# Reading a Binder Interface on a SnoaL-like Domain

## The Surface the Binder Covers

The target is a SnoaL-like domain-containing protein from Actinomycetes. The binder is a 73-residue miniprotein that covers a mostly greasy patch of it: Phe49, Pro52, Phe53, Leu82, Phe106 and Phe111. Around the patch lie Asn37 and a set of positive charges, Arg58, Arg108, Arg115 and Arg116. Every structure and every ranking here comes from computation; nothing was measured at the bench.

Target sequence: MTTAVETTLAHFNAWTGGDFEEALRHVSPDVVCDTPNGTLTGPEAYRGFMGPFAASLRSSKLLAAFGDDHQALIMYDAETALVADAPGAELHTVRDGLITSIKIIFDRQPFVEARRS

Starting binder sequence: MKVRLVDDNIAEVDFEAEDGEPYILFIVFDYDPKSDEIEIGVNLMDNPLSVLNKISESDLEEIGEKIKALLKQ

The predicted pose of the binder on its target:
């Protein structure tokens, strides 16, 4: 049985590994992404948000992944060029092997503080 | 607008929207010196997503050209 975690991890490994186009293959055309910065609808908007973040990534480490047939929850550490400690958590809903909903939690304040450093 | 490089592939931009509202933008870029083409994207982690409504296509072209100029110094 293919679990939501399998789809979510394929997506995570792709964008953290430098292949954002491959990551988008796991994303539904109807995706809705809820972030601390606002709501994104569709893969193009999602790319506009996550693509530049992924391009700034220096390293990542998956801390945990859990899920069932329909949802997956992951938590990870990330180091970016702007912020040395940028952990994140994501709740994915997966339908028919595609991510249809993403909720992202991260702390924006370190990125605000990176300005004019 | 003022542009400065803050990393190998990141620039910081002092951007003033048409309504006079100031923003600090982090621009992630990929410059190909062989083609002299640059791809840019706005790192949105520090700003509300609505900032994208303030940035025109011509603003992005200007940012890109300024980044290229800095890389060639």

In the starting model, the binder's strands 1 to 3 lie near Arg58, Leu82, Arg115 and Arg116. Its loop of residues 43 to 48 and the start of helix 1 cover Asn37 and the phenylalanines. This design is the first template.

## Strand 3 and the Start of Helix 1

The first step combines I24F + P48A + L49I, in strand 3, the loop and helix 1. The variant is expected to bind about as well as the template, which stays in place. Phe24 still packs against the target's Arg115, Ala48 lies as loosely by Asn37 and Arg108 as Pro48 did, and Ile49 keeps its backbone hydrogen bond to Asn37 and its packing on Leu40 and Phe49. Each replacement is nonpolar like the original, which probably explains the small effect.

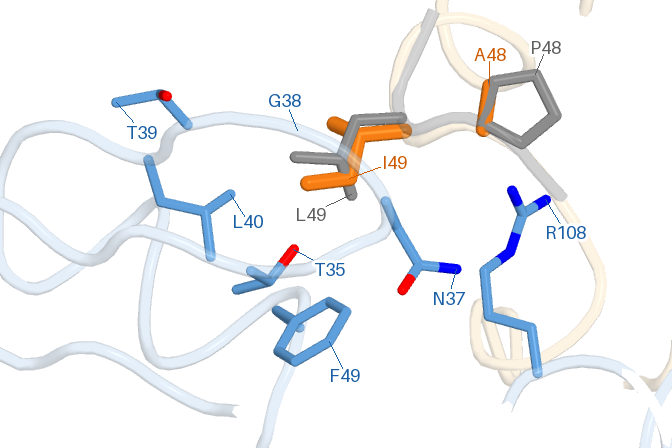
P48A and L49I, with the old side chains gray, the new ones orange and target residues including Asn37, Leu40, Phe49 and Arg108 blue. Each close-up shows one of several predicted models, with close polar atoms joined by dashes; some don't hold up in repeat predictions, and the text doesn't count them.

The next step makes I10L + F26L + L49G, across strands 2 and 3 and helix 1. It is expected to be a much weaker binder, so the template is kept. The model finds no dependable placement for the variant, leaving only the old contacts to reason from. Ile10 packed on the target's Leu82, Phe26 on Leu82, Ala114 and Arg115, and Leu49 on Asn37, Gly38, Leu40 and Phe49. Glycine has no side chain to fill that last site, a plausible part of the loss, though the three changes came together.

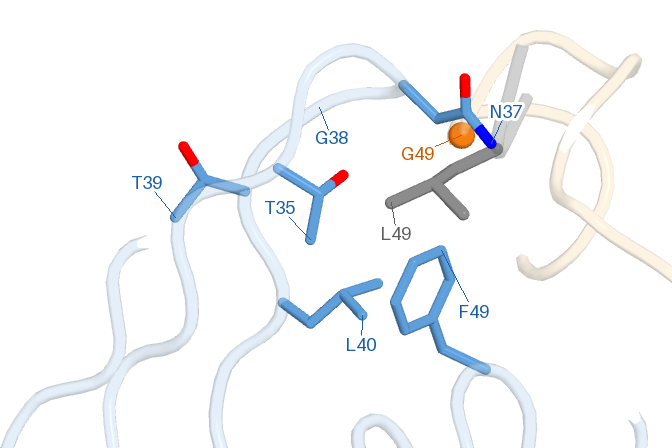
L49G beside the target's Asn37, Leu40 and Phe49.

Strand 3 is then changed at two places, I24V + F26N. This variant, too, is expected to be a much weaker binder, and the template does not move. Ile24 had packed on Arg115, and Phe26 on Leu82, Ala114 and Arg115; neither replacement has a reliable modelled position. Asparagine is smaller and polar, so it probably suits the greasy contact with Leu82 poorly, but the share due to Val24 is unknown.

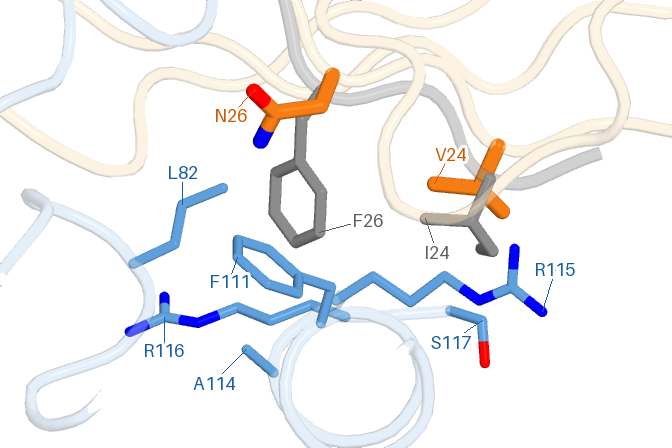
I24V and F26N beside the target's Leu82, Ala114 and Arg115.

## The Loop over Phe53 and Phe111

The next step pairs N43F in the loop with L52K in helix 1. The pair is expected to be a much stronger binder and becomes the new template, carrying both changes forward. Asn43 had only grazed the target's Pro52, Phe53, Ser56 and Leu82, whereas Phe43 packs firmly on Phe53, Leu82 and Phe111. Leu52 had no lasting contact, and Lys52 merely skims Gly48. A large aromatic side chain among greasy neighbors is a likely source of the gain, although the step does not test the two changes separately.

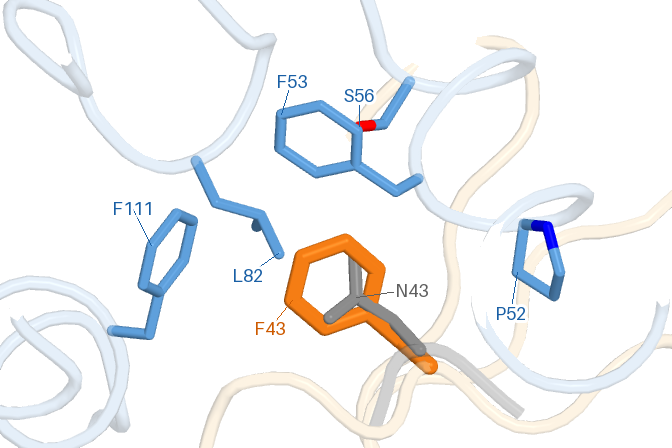
N43F beside the target's Phe53, Leu82 and Phe111.

From this template, V28A + D46P + L49A alters strand 3, the loop and helix 1. It is expected to be a much weaker binder and is set aside. Val28 packed on the target's Pro52 and Ala55, Leu49 held the Asn37 to Phe49 site, and Asp46 made a salt bridge with Arg115. No trustworthy pose shows what replaces them. Proline carries no charge, so that salt bridge cannot form, and this may be one cause among the three.

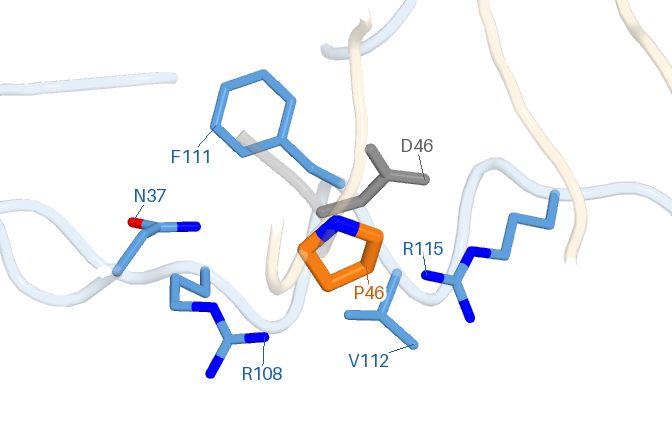
D46P laid onto the earlier design's pose, near the target's Arg108, Phe111 and Arg115.

The following step is F26M + M45W + L49H, in strand 3, the loop and helix 1. It is expected to be a much weaker binder; the template stands. Met45 sat among four target phenylalanines, Phe49, Phe53, Phe106 and Phe111, with its backbone hydrogen-bonded to Asn37. Tryptophan is greasy but far bulkier, and may not fit there. Histidine is more polar than the leucine it replaces, so the blame cannot be assigned to one position.

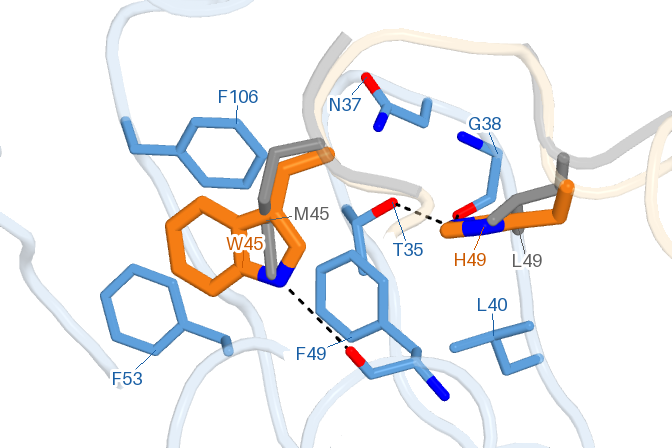
M45W and L49H beside the target's Asn37, Phe49, Phe53 and Phe106.

## Strand 2 and the Arginine Edge

Now E12W + F26Y + L49S changes strands 2 and 3 and helix 1. The result is expected to be a much weaker binder, and the template remains. Glu12's side chain had hydrogen-bonded to the backbone of the target's Arg116. Tryptophan gives up the negative charge beside that arginine, and serine is small and polar where Leu49 packed. Either could contribute; the variant's own contacts are not resolved.

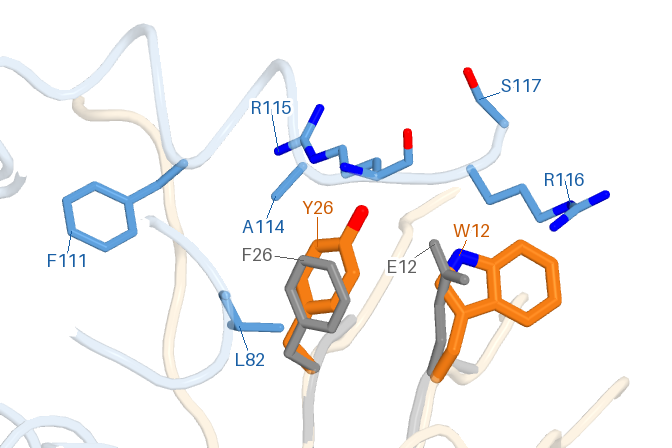
E12W and F26Y laid onto the earlier design's pose, near the target's Leu82, Arg115 and Arg116.

A gentler change in strand 2 comes with a loop change: E12D + D46P. Even so, this is expected to be a much weaker binder, leaving the template as it was. Aspartate keeps the charge of Glu12 but is shorter, so it may reach Arg116 less well. Pro46 again removes the charge that paired with Arg115. Which matters more cannot be told from the pair.

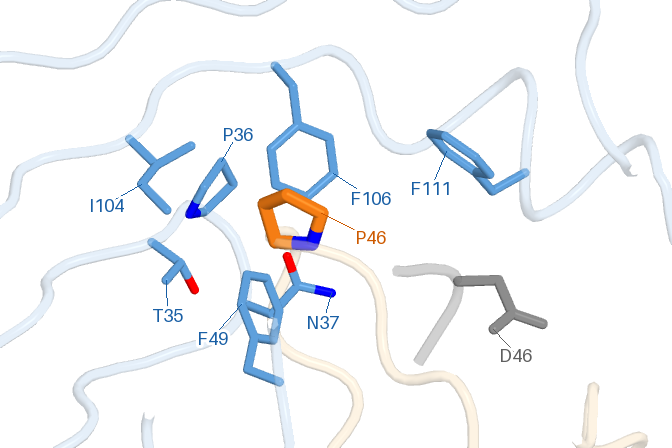
D46P laid onto the earlier design's pose, near the target's Asn37, Phe49, Phe106 and Phe111.

Next come E12L + I24M, neighbors along the target's arginine edge. The variant is expected to be a much weaker binder and is not carried forward. In the template, Glu12 bonded to the backbone of Arg116 while Ile24 packed on Arg115. Leucine can offer neither charge nor hydrogen bond from its side chain, a reasonable partial explanation. Met24 is still greasy, and its effect is unclear.

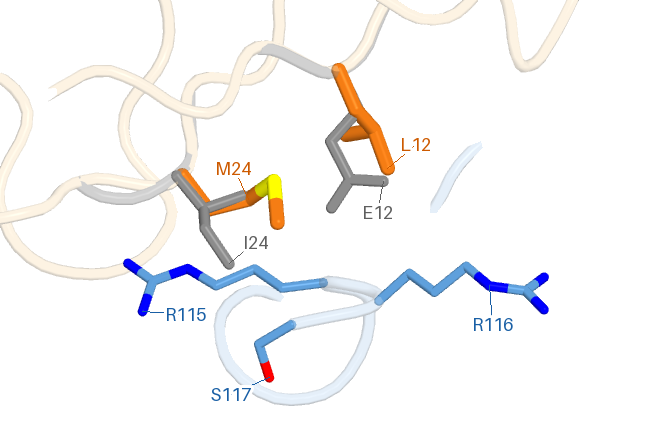
E12L and I24M laid onto the earlier design's pose, near the target's Arg115 and Arg116.

## Residues 42 to 47

V42I + F43L + A69E touches strand 4, the loop and helix 2. It is expected to bind about as well as the template, which is retained. Ile42 brushes the target's Gly48 and Pro52 just as Val42 did, and position 69 meets nothing steadily either way. Leu43 shifts its packing from Phe53, Leu82 and Phe111 to Pro52 and Ser56. It is still greasy, which may be why the change costs little here.

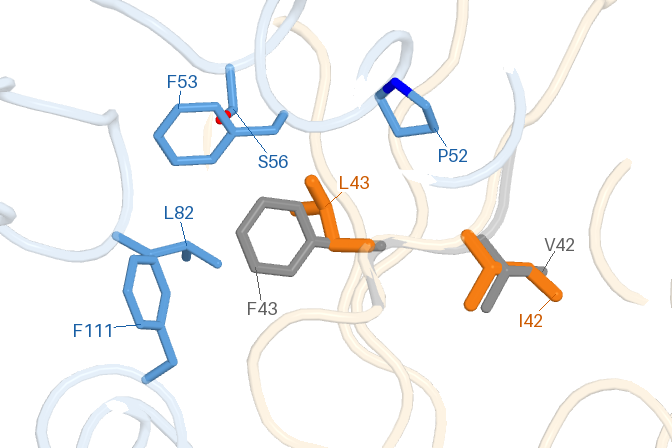
V42I and F43L beside the target's Pro52, Phe53, Ser56 and Phe111.

The next variant is D7E + F43Y + L44D, in strand 1 and the loop. It is expected to be a much weaker binder, so the template holds. Asp7 formed a salt bridge with the target's Arg58, Phe43 filled its greasy site, and Leu44 packed on Phe49. Aspartate at 44 puts a charge against that phenylalanine, a probable penalty, but the other two changes are not cleared.

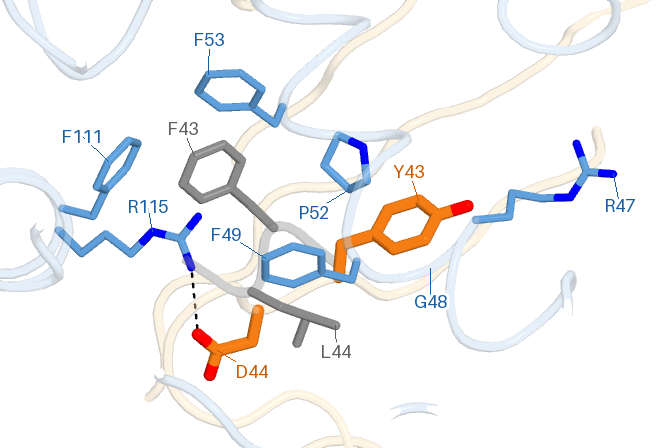
F43Y and L44D beside the target's Phe49, Phe53 and Phe111.

I10V + F43L + M45K follows, in strand 2 and the loop. This is expected to be a much weaker binder, and the template is unchanged. Leu43 has already appeared in a variant that held its rank, so attention turns to the others. Lysine would bring a positive charge into Met45's ring of target phenylalanines, which probably hurts, though no clear pose confirms it.

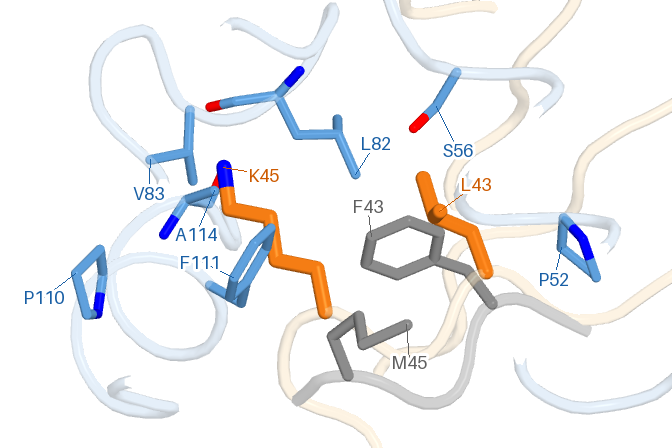
F43L and M45K laid onto the earlier design's pose, near the target's Pro52, Leu82 and Phe111.

The step after that is R4K + L44I + N47D, in strand 1 and the loop. It is expected to be a much weaker binder; the template stays. Here the contacts can be read. Lys4 loses Arg4's packing on the target's Arg116, Ile44 keeps its packing on Phe49, and Asp47 loses the hydrogen bond to Arg115 but keeps its backbone bond to Asn37. Glu12's bond to Arg116 also disappears. These losses point the right way, yet do not fully explain so large a drop.

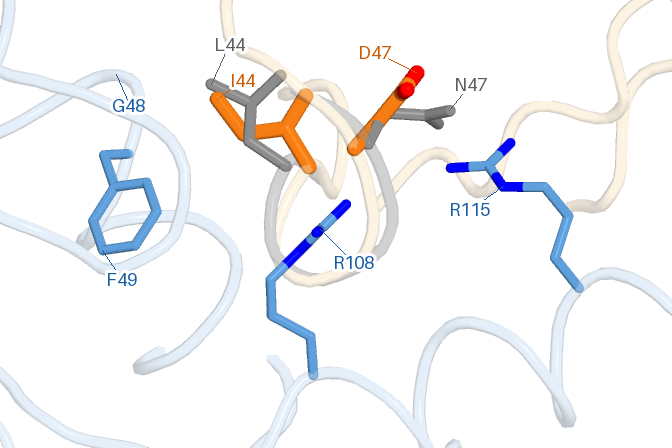
L44I and N47D beside the target's Phe49, Arg108 and Arg115.

## Strands and Loop Together

V28Y + F43I + L49T spans strand 3, the loop and helix 1. It is expected to be a much weaker binder and is dropped. Val28 packed on the target's Pro52 and Ala55, where tyrosine is much larger and may crowd the site. Threonine is also more polar than Leu49, so the cause stays shared.

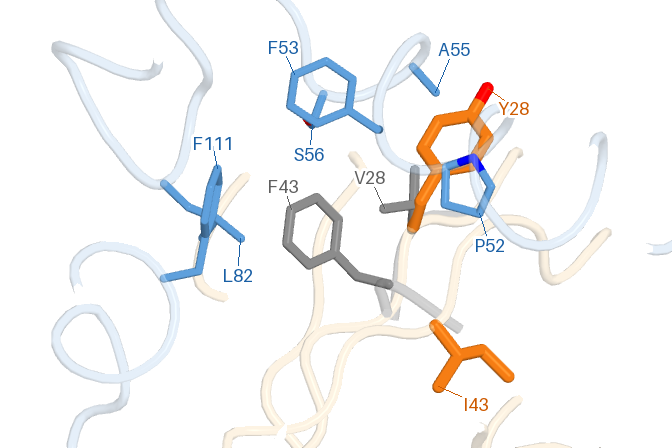
V28Y and F43I laid onto the earlier design's pose, near the target's Pro52, Phe53, Ala55 and Phe111.

Then I10N + N47D changes strand 2 and the loop. The pair is expected to be a much weaker binder, with no change of template. Ile10 packed on the target's Leu82, and polar asparagine is probably a poor substitute there. Asp47 appears in a losing combination again, but never alone.

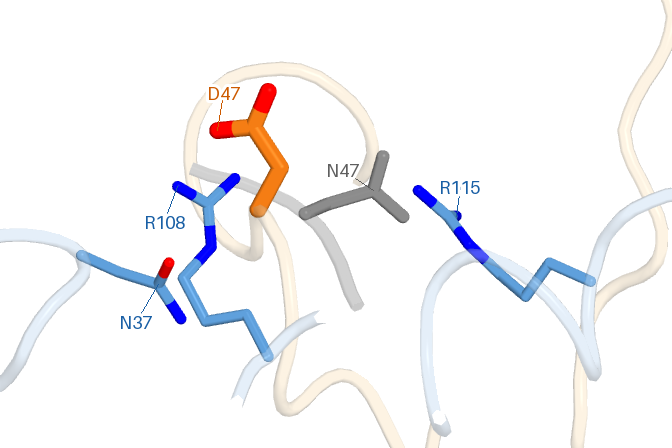
N47D beside the target's Asn37, Arg108 and Arg115.

F26Y + V42P alters strands 3 and 4. This variant is expected to be a much weaker binder, and the template persists. Tyr26 stays aromatic where Phe26 packed on the target's Leu82, Ala114 and Arg115. Val42 only skimmed Gly48 and Pro52, so lost contact there hardly accounts for the result. Proline is known to disrupt strands, which may matter more.

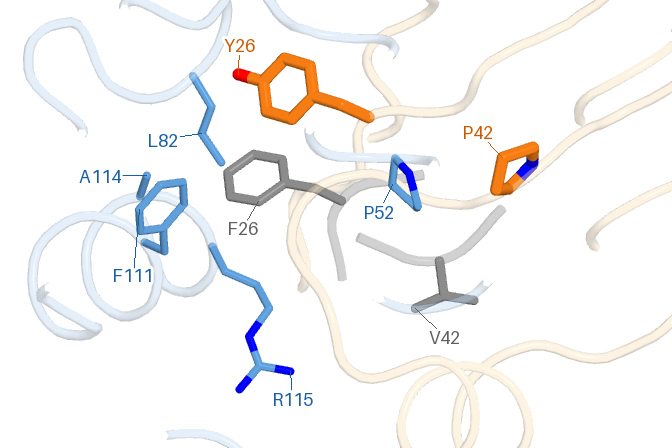
F26Y and V42P beside the target's Pro52, Leu82 and Arg115.

I10V + F26Y + N47Y changes strands 2 and 3 and the loop. It is expected to be a much stronger binder and becomes the template, with all three changes kept. Val10 touches the target's Leu82 only lightly. Tyr26 still packs on Leu82 and Arg115, and its side chain adds a hydrogen bond to the backbone of Arg116. Tyr47 keeps the bonds to Asn37 and Arg115 and now packs on Arg115 as well. Some contacts vanish, including Leu44's packing on Phe49. The tyrosines, both aromatic and able to hydrogen-bond, plausibly outweigh this, but the three changes are not separated.

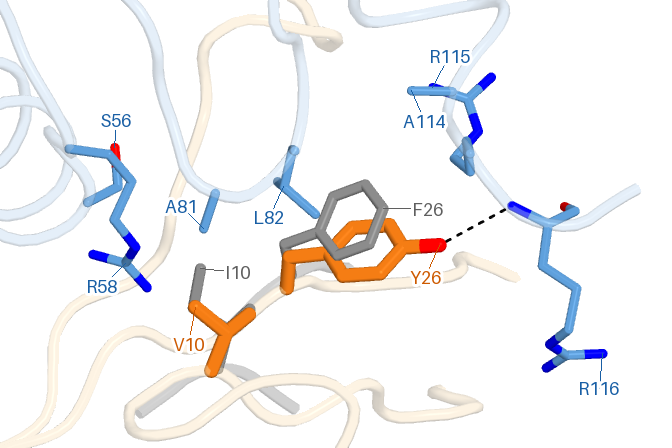
I10V and F26Y beside the target's Arg58, Leu82, Arg115 and Arg116.

This last template is the best design overall, expected to be a much stronger binder than the start. It carries I10V, F26Y, N43F, N47Y and L52K.

Best design sequence: MKVRLVDDNVAEVDFEAEDGEPYILYIVFDYDPKSDEIEIGVFLMDYPLSVKNKISESDLEEIGEKIKALLKQ

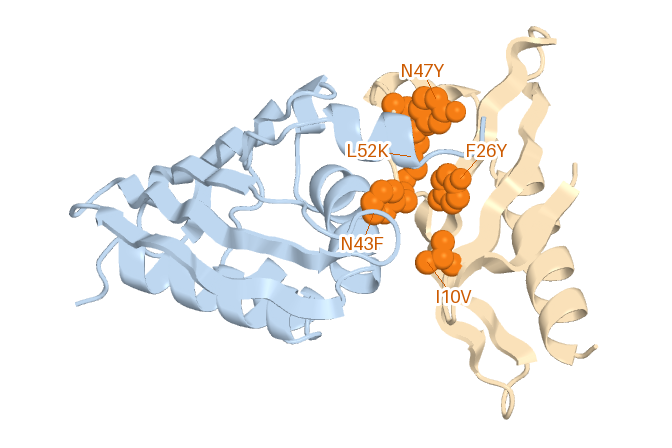
The whole final complex, with the target pale blue, the binder pale orange and the side chains that differ from the start shown as orange spheres.

## What This Target Wants from a Binder

The predictions favor a greasy loop with polar and charged partners around it. At position 43, a large nonpolar side chain suits the site by Phe53, Leu82 and Phe111: phenylalanine arrived with a large predicted gain, and leucine held level in one combination. Position 45 favors methionine among the target's phenylalanines; tryptophan and lysine appeared only in losing sets. Position 49 favors leucine or isoleucine, while glycine, alanine, serine, threonine and histidine all came with losses.

Along the arginines, the predictions favor keeping acids at positions 7, 12, 14 and 46, facing Arg58, Arg115 and Arg116. Position 14 was never varied, and the others changed only in company. Tyrosine at 26 and 47 belongs to the best design, yet Tyr26 also sat in two losing sets, so its value may depend on its partners. Valine at 28 is best left alone, since both a smaller and a larger replacement accompanied losses.

What to avoid, on this evidence, is polarity or charge facing the phenylalanines, loss of the acids facing the arginines, and proline at 42 or 46. Because nearly every change traveled with others, these are leanings to test one at a time.